The target is an SCP2 sterol-binding domain-containing protein from Bacillales: MSVREEFQNLIEKVKANPEHIDGMECVYQFDVSGEDEGTYVIELSEGNITYNEGEVDNPSCTIQLSSKNLIKLMHGNLNATTAFMMGKLKVKGNLSLAMKLEATLKKYQ

The starting binder is a nanobody (VHH) of 119 residues: EVQLVESGGGLVKPGGSLRLSCAASGFTFPAIIMAWFRQAPGKEREFVSKIISDGSTDYADSVKGRFTISRDNAKNSLYLQMNSLRAEDTAVYYCARTDEDDWLWKAIWGQGTLVTVSS

Folding the sequences together gives this model.
Amino acid sequence: MSVREEFQNLIEKVKANPEHIDGMECVYQFDVSGEDEGTYVIELSEGNITYNEGEVDNPSCTIQLSSKNLIKLMHGNLNATTAFMMGKLKVKGNLSLAMKLEATLKKYQ
Amino acid sequence: EVQLVESGGGLVKPGGSLRLSCAASGFTFPAIIMAWFRQAPGKEREFVSKIISDGSTDYADSVKGRFTISRDNAKNSLYLQMNSLRAEDTAVYYCARTDEDDWLWKAIWGQGTLVTVSS
């Protein structure tokens, strides 16, 4: 399944049950390398999720990782702390939001 | 500039306990994420436990209920209390933390302390 398809699946899950993003007001930019290389953006605001492709100004955090590791993260199969500490995942901006994302994604599994 | 030094490793029998310490220098405490990792001979380094700036903790399934992570911000220190030790806990244990350089988060590692659990 492609990175774009994985984001669409996430969007559907969040729209079906927005309770796990309650109180989240942030913009995640994903700089993805490897297969389906590109920049993907998710905005969480007022219980809603918005998806765009391409860079945005001033994201809350930017998460840089391979497409394989992004898919693992979205399926709850990547320990984000381990990935970060081992250099497989890089974070710019708000690190606490990046870690909260892992916990939130696990709730949609 | 930040340096981490682990201590408290040693030889212990199965069922025993050890307390690991990690002292940090050259920085302001606390970090956003502080963590313990371990590496057994012939294996890759694996996650053991973390503590986040809001006080929340997380543990690898293999150590839940036996290990407790804690920190002392006044002493710039991170701790791992290890109880009910097993042979499979034998490893070099590493302290790690986040550090920020110009809005890019980096990992800082200690040099490790050896824990040997042997009957």
């Amino acid at each position: 399944m492609s990175v774009r398809e994985e984001f669409q699946n996430l969007i559907e899950k969040v729209k079906a049950n927005p309770e796990h993003i309650d109180g989240m007001e942030c913009v995640y930019q994903f700089d993805v390398s490897g297969e389906d290389e590109g920049t993907y953006v998710i905005e969480l605001s007022e219980g809603n999720i918005t998806y765009n492709e391409g860079e945005v100004d001033n994201p809350s955090c930017t998460i840089q990782l391979s497409s394989k590791n992004l898919i693992k993260l979205m399926h709850g199969n990547l320990n984000a702390t381990t990935a970060f500490m081992m250099g497989k995942l890089k974070v710019k901006g708000n690190l606490s939001l990046a870690m909260k994302l892992e916990a939130t994604l696990k709730k949609y599994q | 500039e930040v340096q981490l030094v682990e201590s408290g490793g040693g030889l212990v029998k199965p069922g025993g306990s050890l307390r690991l310490s990690c002292a940090a220098s050259g920085f302001t405490f606390p970090a956003i994420i502080m963590a313990w990792f371990r590496q057994a001979p012939g294996k890759e380094r694996e996650f053991v436990s973390k503590i986040i700036s809001d006080g929340s903790t997380d543990y690898a399934d293999s150590v839940k209920g036996r290990f407790t992570i804690s920190r002392d911000n006044a002493k710039n220190s991170l701790y791992l209390q290890m109880n009910s030790l097993r042979a499979e806990d034998t490893a070099v244990y590493y302290c790690a933390r986040t550090d920020e350089d110009d809005w890019l988060w980096k990992a800082i590692w200690g040099q490790g302390t050896l824990v040997t659990v042997s009957s």

Numbering is sequential along each chain and follows no antibody scheme. The site is a largely hydrophobic helical surface that includes target Thr81, Phe84, Met85, Met86, Leu95 and Met99, bordered by a strand carrying Val91 and Lys92. The binder covers it with its CDR loops and several framework side chains. All structures and outcomes given here are computed predictions, plausible but not confirmed by measurement. Each mutant is made from, and compared with, the best binder so far, called the parent.

## Mutant 1: p.Lys106Arg

Lys106 in CDR3, which only grazes target Phe84, becomes arginine. The mutant ranks level with the parent, which is kept. Arginine makes the same marginal contact, and a backbone hydrogen bond between binder Trp103 and target Gly93 disappears without evident cost. Exchanging two long, positive side chains at the periphery probably changes little.

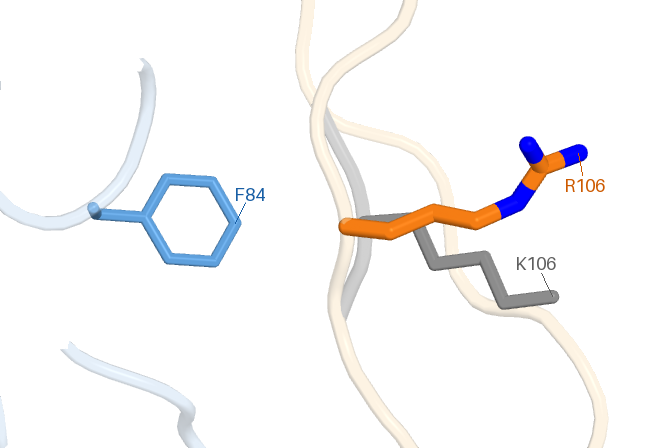
The p.Lys106Arg mutation, with the old side chain in gray, the new one in orange and target Phe84 in blue. Dashes in these pictures mark polar contacts in a single prediction; the discussion ignores those that don't recur across predictions.

## Mutant 2: p.Trp105Asp

Aspartate replaces CDR3 Trp105, which lies against target Phe84, Val91 and Leu95 and hydrogen-bonds to the backbones of Val91 and Gly93. Predicted affinity decreases, and the parent stays. The mutant cannot be placed reliably on the target. A short, charged side chain is probably unable to cover the hydrophobic surface that the indole ring buries.

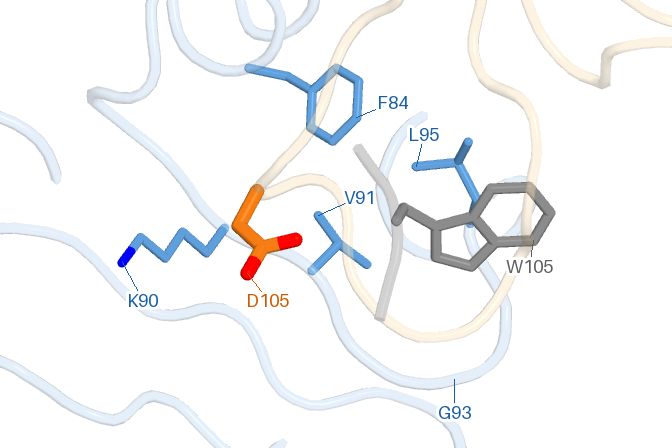
The p.Trp105Asp mutant laid onto the parent's pose, with target Phe84, Val91, Gly93 and Leu95.

## Mutant 3: p.Ala96His and p.Arg97Leu

Two neighbours at the start of CDR3 change together: Ala96, which rests on target Met85, and Arg97, which scarcely reaches it. The pair is predicted to be severely damaging and is dropped. No dependable binding pose emerges. Histidine may crowd Met85, or removing arginine may disturb the loop, but the effects cannot be separated.

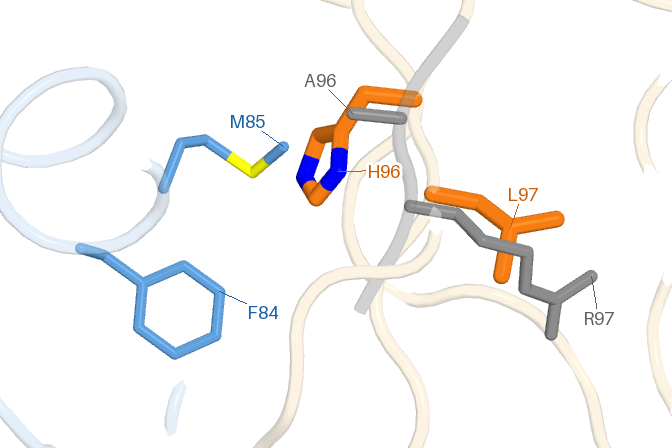
The p.Ala96His and p.Arg97Leu mutations beside target Phe84 and Met85.

## Mutant 4: p.Ile32Tyr and p.Trp105Tyr

Tyrosine replaces both Ile32 in CDR1, which contacts target Leu95, and Trp105, which spans target Phe84, Val91 and Leu95. This mutant comes out far behind in the prediction and is set aside. Its position on the target is uncertain. Tyrosine might be too bulky at 32 or an incomplete substitute for the indole at 105, and neither mutation can be blamed alone.

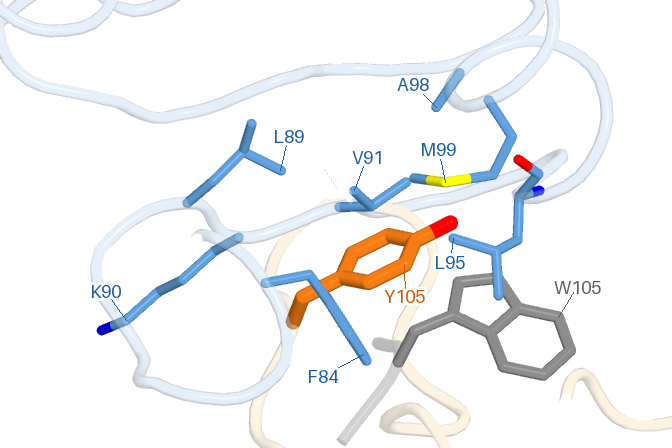
The p.Trp105Tyr mutation laid onto the parent's pose, near target Phe84, Val91, Leu95 and Met99.

## Mutant 5: p.Ile33Glu

Ile33 in CDR1 sits among target Met85, Leu95 and Met99. With glutamate there, the design ranks far worse, so isoleucine remains. The prediction yields no trustworthy arrangement of the complex. The likely cause is the cost of stripping water from a carboxylate to place it among three nonpolar side chains.

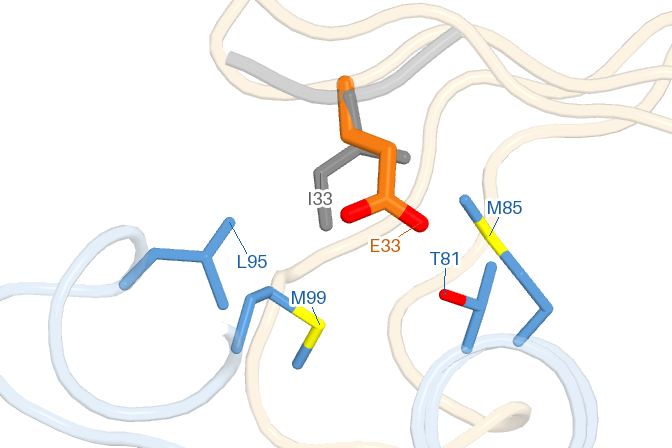
The p.Ile33Glu mutant laid onto the parent's pose, with target Thr81, Met85, Leu95 and Met99.

## Mutant 6: p.Thr98Phe

Phenylalanine takes the place of CDR3 Thr98, which contacts target Phe84 and Leu95. Predicted affinity decreases sharply, and the parent is retained. The new contacts are unknown because the pose is unreliable. Although the surroundings are hydrophobic, they probably leave too little room for an aromatic ring.

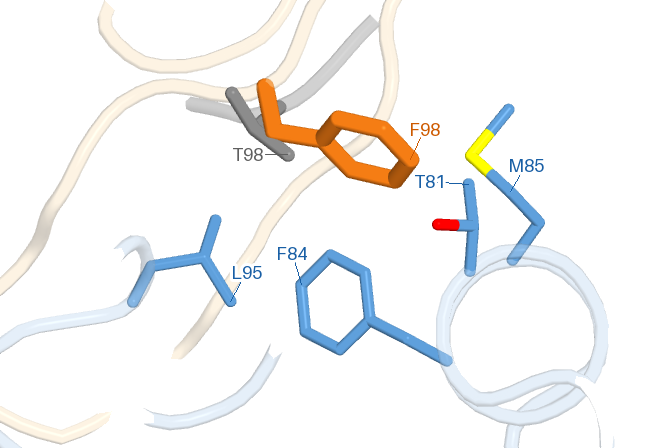
The p.Thr98Phe mutation with target Thr81, Phe84, Met85 and Leu95.

## Mutant 7: p.Thr98Ile

The same Thr98, lying against target Phe84 and Leu95, becomes isoleucine, which is similarly branched but larger and nonpolar. The mutant ranks worse and is not kept. Ile98 touches target Phe84 and Met85, while binder Ile33 and Ala96 lose Met85 and binder Trp105 loses its backbone hydrogen bond to target Val91. Even modest added bulk appears to displace neighbouring contacts.

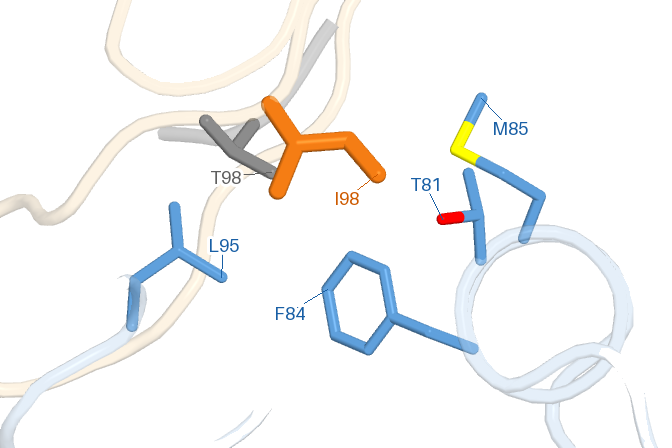
The p.Thr98Ile mutation among target Thr81, Phe84, Met85 and Leu95.

## Mutant 8: p.Phe29Lys and p.Leu104Glu

Phe29 in CDR1 has no consistent contact with the target, while Leu104 in CDR3 lies along target Lys92. Changing them to lysine and glutamate, respectively, is predicted to be advantageous, and this mutant becomes the parent. Lys29 still makes no steady contact, and Glu104 stays against Lys92 without a modelled salt bridge. Polar residues may suit these peripheral positions, but the contacts neither explain the gain nor assign it to one mutation.

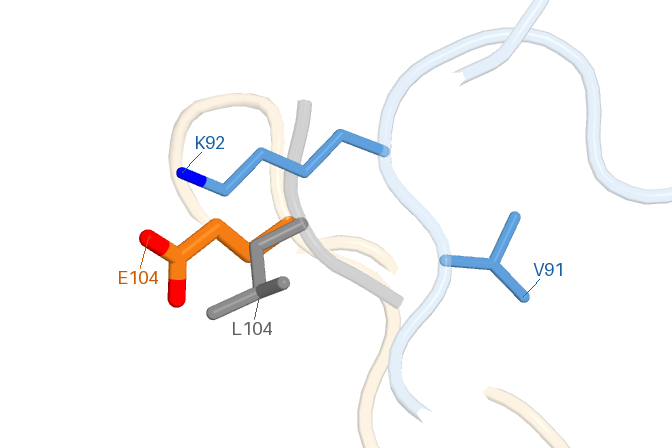
The p.Leu104Glu mutation beside target Val91 and Lys92.

## Mutant 9: p.Trp103Gly

In the new parent, CDR3 Trp103 only brushes target Lys92 and Gly93. The glycine mutant comes out ahead in the prediction and is carried forward. Gly103 has the same faint contacts, so they do not account for the result. Shedding a large ring that contributes little packing may let the loop settle more easily.

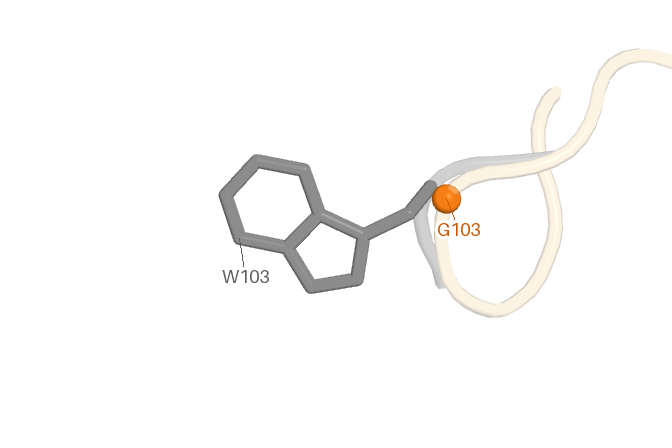
The p.Trp103Gly mutation, with no target residue near enough to be drawn.

## Mutant 10: p.Thr98Tyr

Tyrosine is substituted for Thr98, which still contacts target Phe84 and Leu95. The design ranks far worse, leaving the parent unchanged. Tyr98 reaches target Phe84, Met85 and Leu95, and binder Phe37 and Phe47 gain contacts around target Thr81. However, target Met85 loses both its packing with binder Ile33 and its backbone hydrogen bond from binder Trp109. The ring seems to act as a wedge, adding contacts at the expense of better ones.

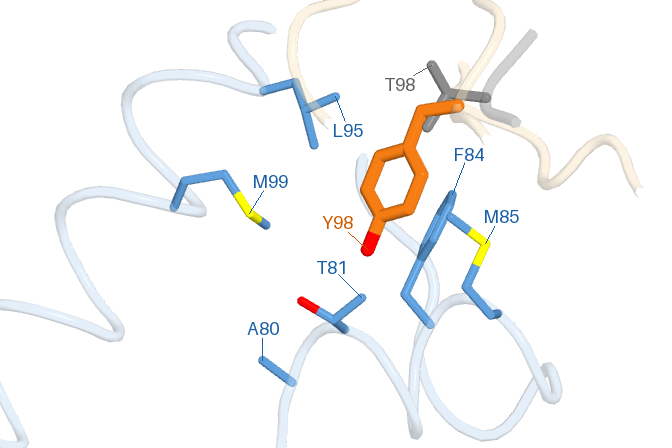
The p.Thr98Tyr mutation with target Thr81, Phe84, Met85, Leu95 and Met99.

## Mutant 11: p.Thr98Ser

Serine keeps the hydroxyl of Thr98 but removes a methyl group from a residue that meets target Phe84 and Leu95. Predicted affinity increases, making this the new parent. Ser98 retains only Phe84, but binder Ile32 now reaches target Ser96, and binder Phe37 gains target Thr81 and Met86. A smaller residue probably lets the surfaces close together, consistent with the losses from all three larger replacements.

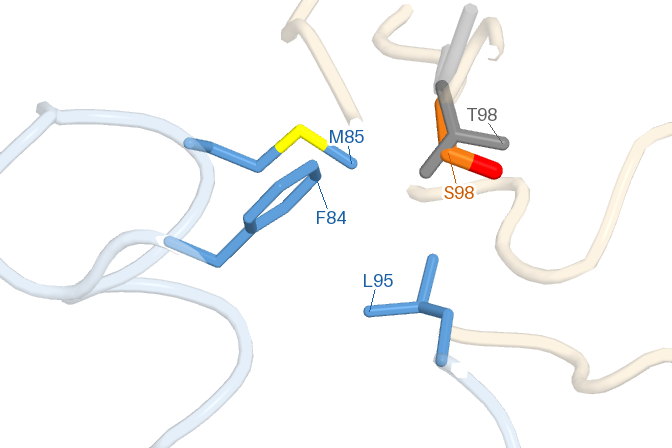
The p.Thr98Ser mutation next to target Phe84, Met85 and Leu95.

## Mutant 12: p.Lys106Ala

Lys106, in marginal contact with target Phe84, is shortened to alanine. The mutation is predicted to be tolerated, with no gain, and lysine is kept. Ala106 skims Phe84 much as before. Together with the arginine mutant, this suggests that neither length nor positive charge matters much here.

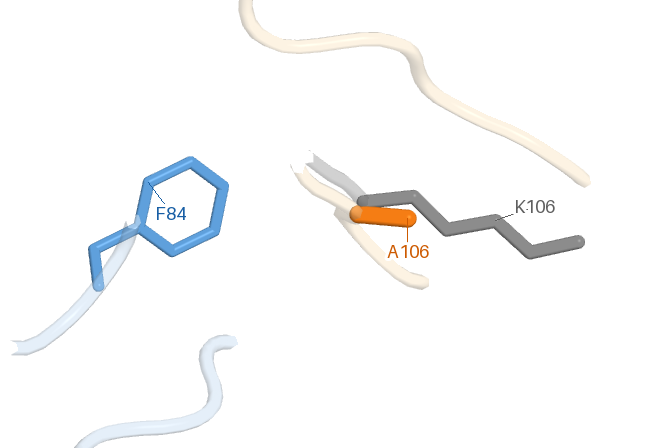
The p.Lys106Ala mutation beside target Phe84.

## Mutant 13: p.Glu104Lys

This mutation reverses the charge of Glu104, which lies against target Lys92. Predicted affinity is essentially unchanged, and the parent stands. Lys104 still rests on Lys92 even though two positive charges are now close. Water may screen them, and the result argues against charge attraction as the source of the gain in mutant 8.

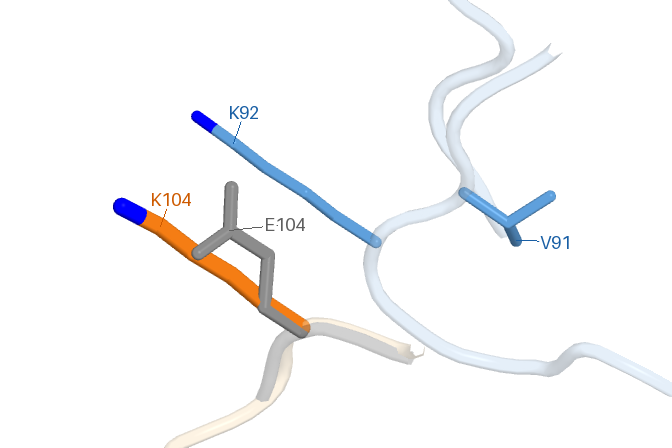
The p.Glu104Lys mutation with target Val91 and Lys92.

## Mutant 14: p.Ala96Ile

Ala96, whose methyl group meets target Met85, is enlarged to isoleucine. The mutant comes out behind in the prediction and is discarded. Ile96 keeps the Met85 contact, but binder framework residues Phe37 and Arg45 both lose target Met86. The branched side chain probably props the framework away from the helix, in line with the possible crowding by histidine in mutant 3.

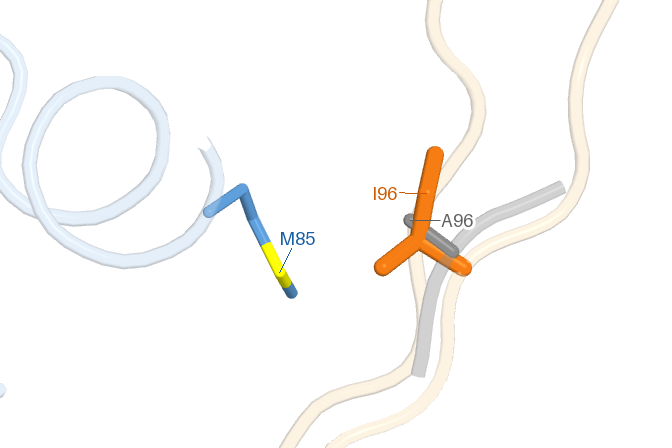
The p.Ala96Ile mutation beside target Met85.

## Mutant 15: p.Ala107Gly

Glycine removes the methyl group of CDR3 Ala107, another partner of target Met85. Mutant and parent rank about equally, so alanine stays. Gly107 only grazes target Phe84 and Met85. Binder Ile33 shifts from Met85 to Phe84, and binder Phe37 loses target Met86. The methyl group appears dispensable, and these rearrangements carry little net cost.

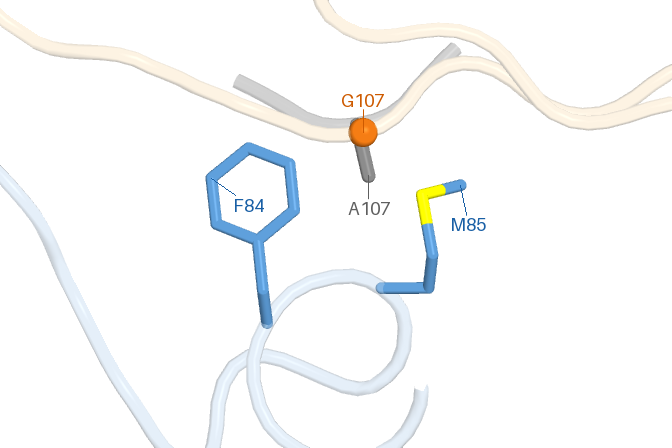
The p.Ala107Gly mutation with target Phe84 and Met85.

## Mutant 16: p.Ile32Asn and p.Ala35Asn

Asparagine replaces two CDR1 residues: Ile32, which contacts target Leu95 and Ser96, and Ala35, which lightly touches target Thr81. The combination is predicted to be damaging and is not adopted. Asn32 keeps Leu95 and hydrogen-bonds to Ser96, while Asn35 brushes target Thr81 and Met85. Binder Ile33 loses Met85, and binder Phe37 loses Thr81. The new hydrogen bond apparently fails to offset the lost packing, though either mutation could be responsible.

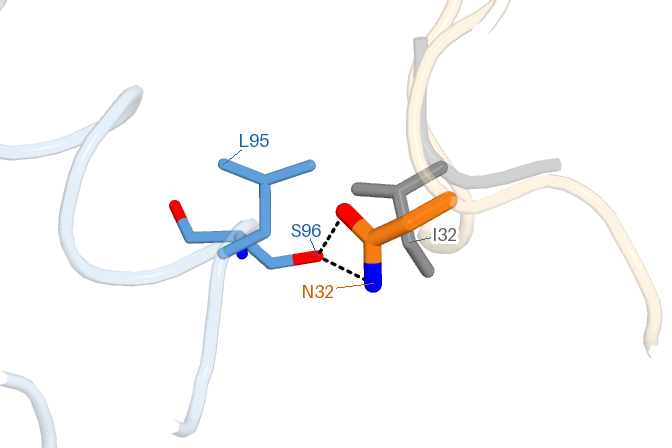
The p.Ile32Asn mutation next to target Leu95 and Ser96.

## Mutant 17: p.Ala107Leu

Ala107, resting on target Met85, becomes leucine. Predicted affinity decreases, and the parent is kept. Leu107 contacts both target Phe84 and Met85, but binder Ile33 trades Met85 for Phe84, and binder Phe37 and Arg45 lose target Met86. Binder Asp58 also comes close to the like-charged target Glu102. Since glycine is tolerated here, the likely problem is added bulk shifting the binder across the site.

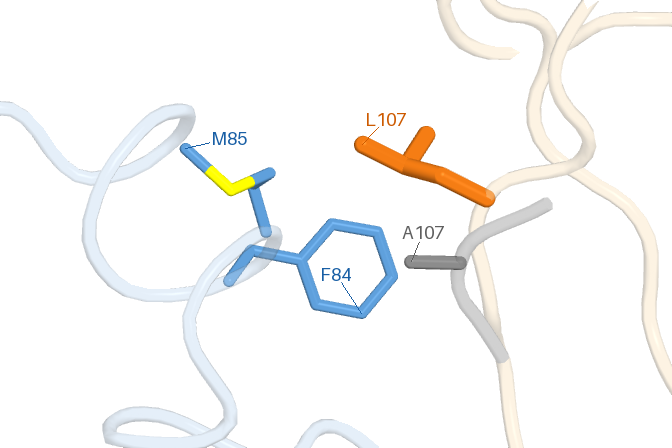
The p.Ala107Leu mutation beside target Phe84 and Met85.

## Mutant 18: p.Gly103His and p.Lys106Leu

Gly103, which skims target Lys92 and Gly93, becomes histidine, and Lys106, which skims target Phe84, becomes leucine. The mutant comes out level in the prediction and does not replace the parent. Both new residues remain at the fringe of the interface. Unless their effects cancel, position 103 does not strictly need glycine, and position 106 again appears permissive.

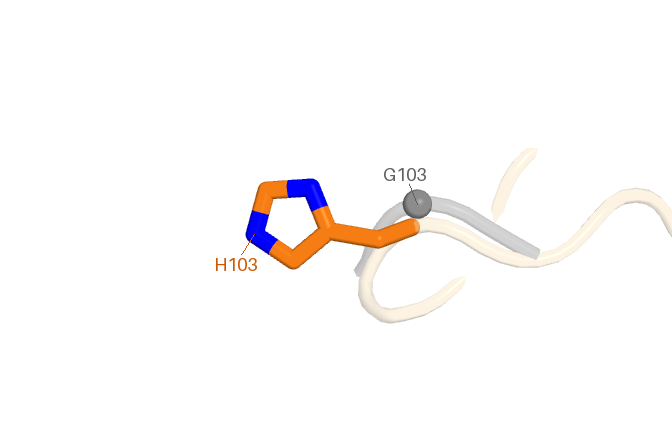
The p.Gly103His mutation, with no target residue close enough to appear.

## The final design

The best design is mutant 11, which carries p.Phe29Lys, p.Thr98Ser, p.Trp103Gly and p.Leu104Glu: EVQLVESGGGLVKPGGSLRLSCAASGFTKPAIIMAWFRQAPGKEREFVSKIISDGSTDYADSVKGRFTISRDNAKNSLYLQMNSLRAEDTAVYYCARSDEDDGEWKAIWGQGTLVTVSS

It ranks far better than the starting binder, and its interface is predicted with confidence.

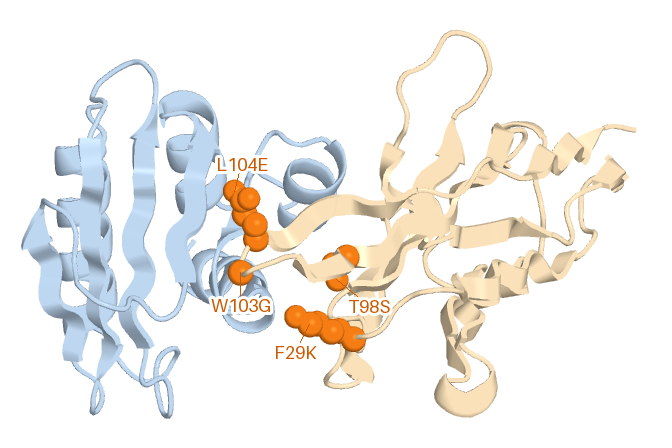
The final complex, with the target in pale blue, the binder in pale orange and side chains that differ from the start as orange spheres.

## What the target wants from a binder

The predictions favor close hydrophobic coverage of target Phe84, Met85 and Leu95. Binder position 33 suits a nonpolar residue such as isoleucine, and position 105 suits tryptophan, which combines broad packing with hydrogen bonds to the target backbone. Isoleucine is also the best-supported choice at 32, although it is changed only in double mutants.

Binder Phe37, Arg45, Phe47 and Trp109 cover the target helix from Thr81 to Met86, while binder Lys50 hydrogen-bonds to target Thr81 and forms a salt bridge with target Glu102. These binder residues are never varied, so their importance is inferred from modelled contacts alone.

Between the large side chains, the predictions favor small ones: alanine at binder position 96, serine at 98, and alanine or glycine at 107. Positions 104 and 106 accept varied chemistry, and 103 ranks better with glycine than with tryptophan. The changes to avoid are acidic residues at 33 or 105 and extra bulk at 96, 98 or 107, where a larger side chain tends to cost contacts with target Met85 or Met86 elsewhere in the interface.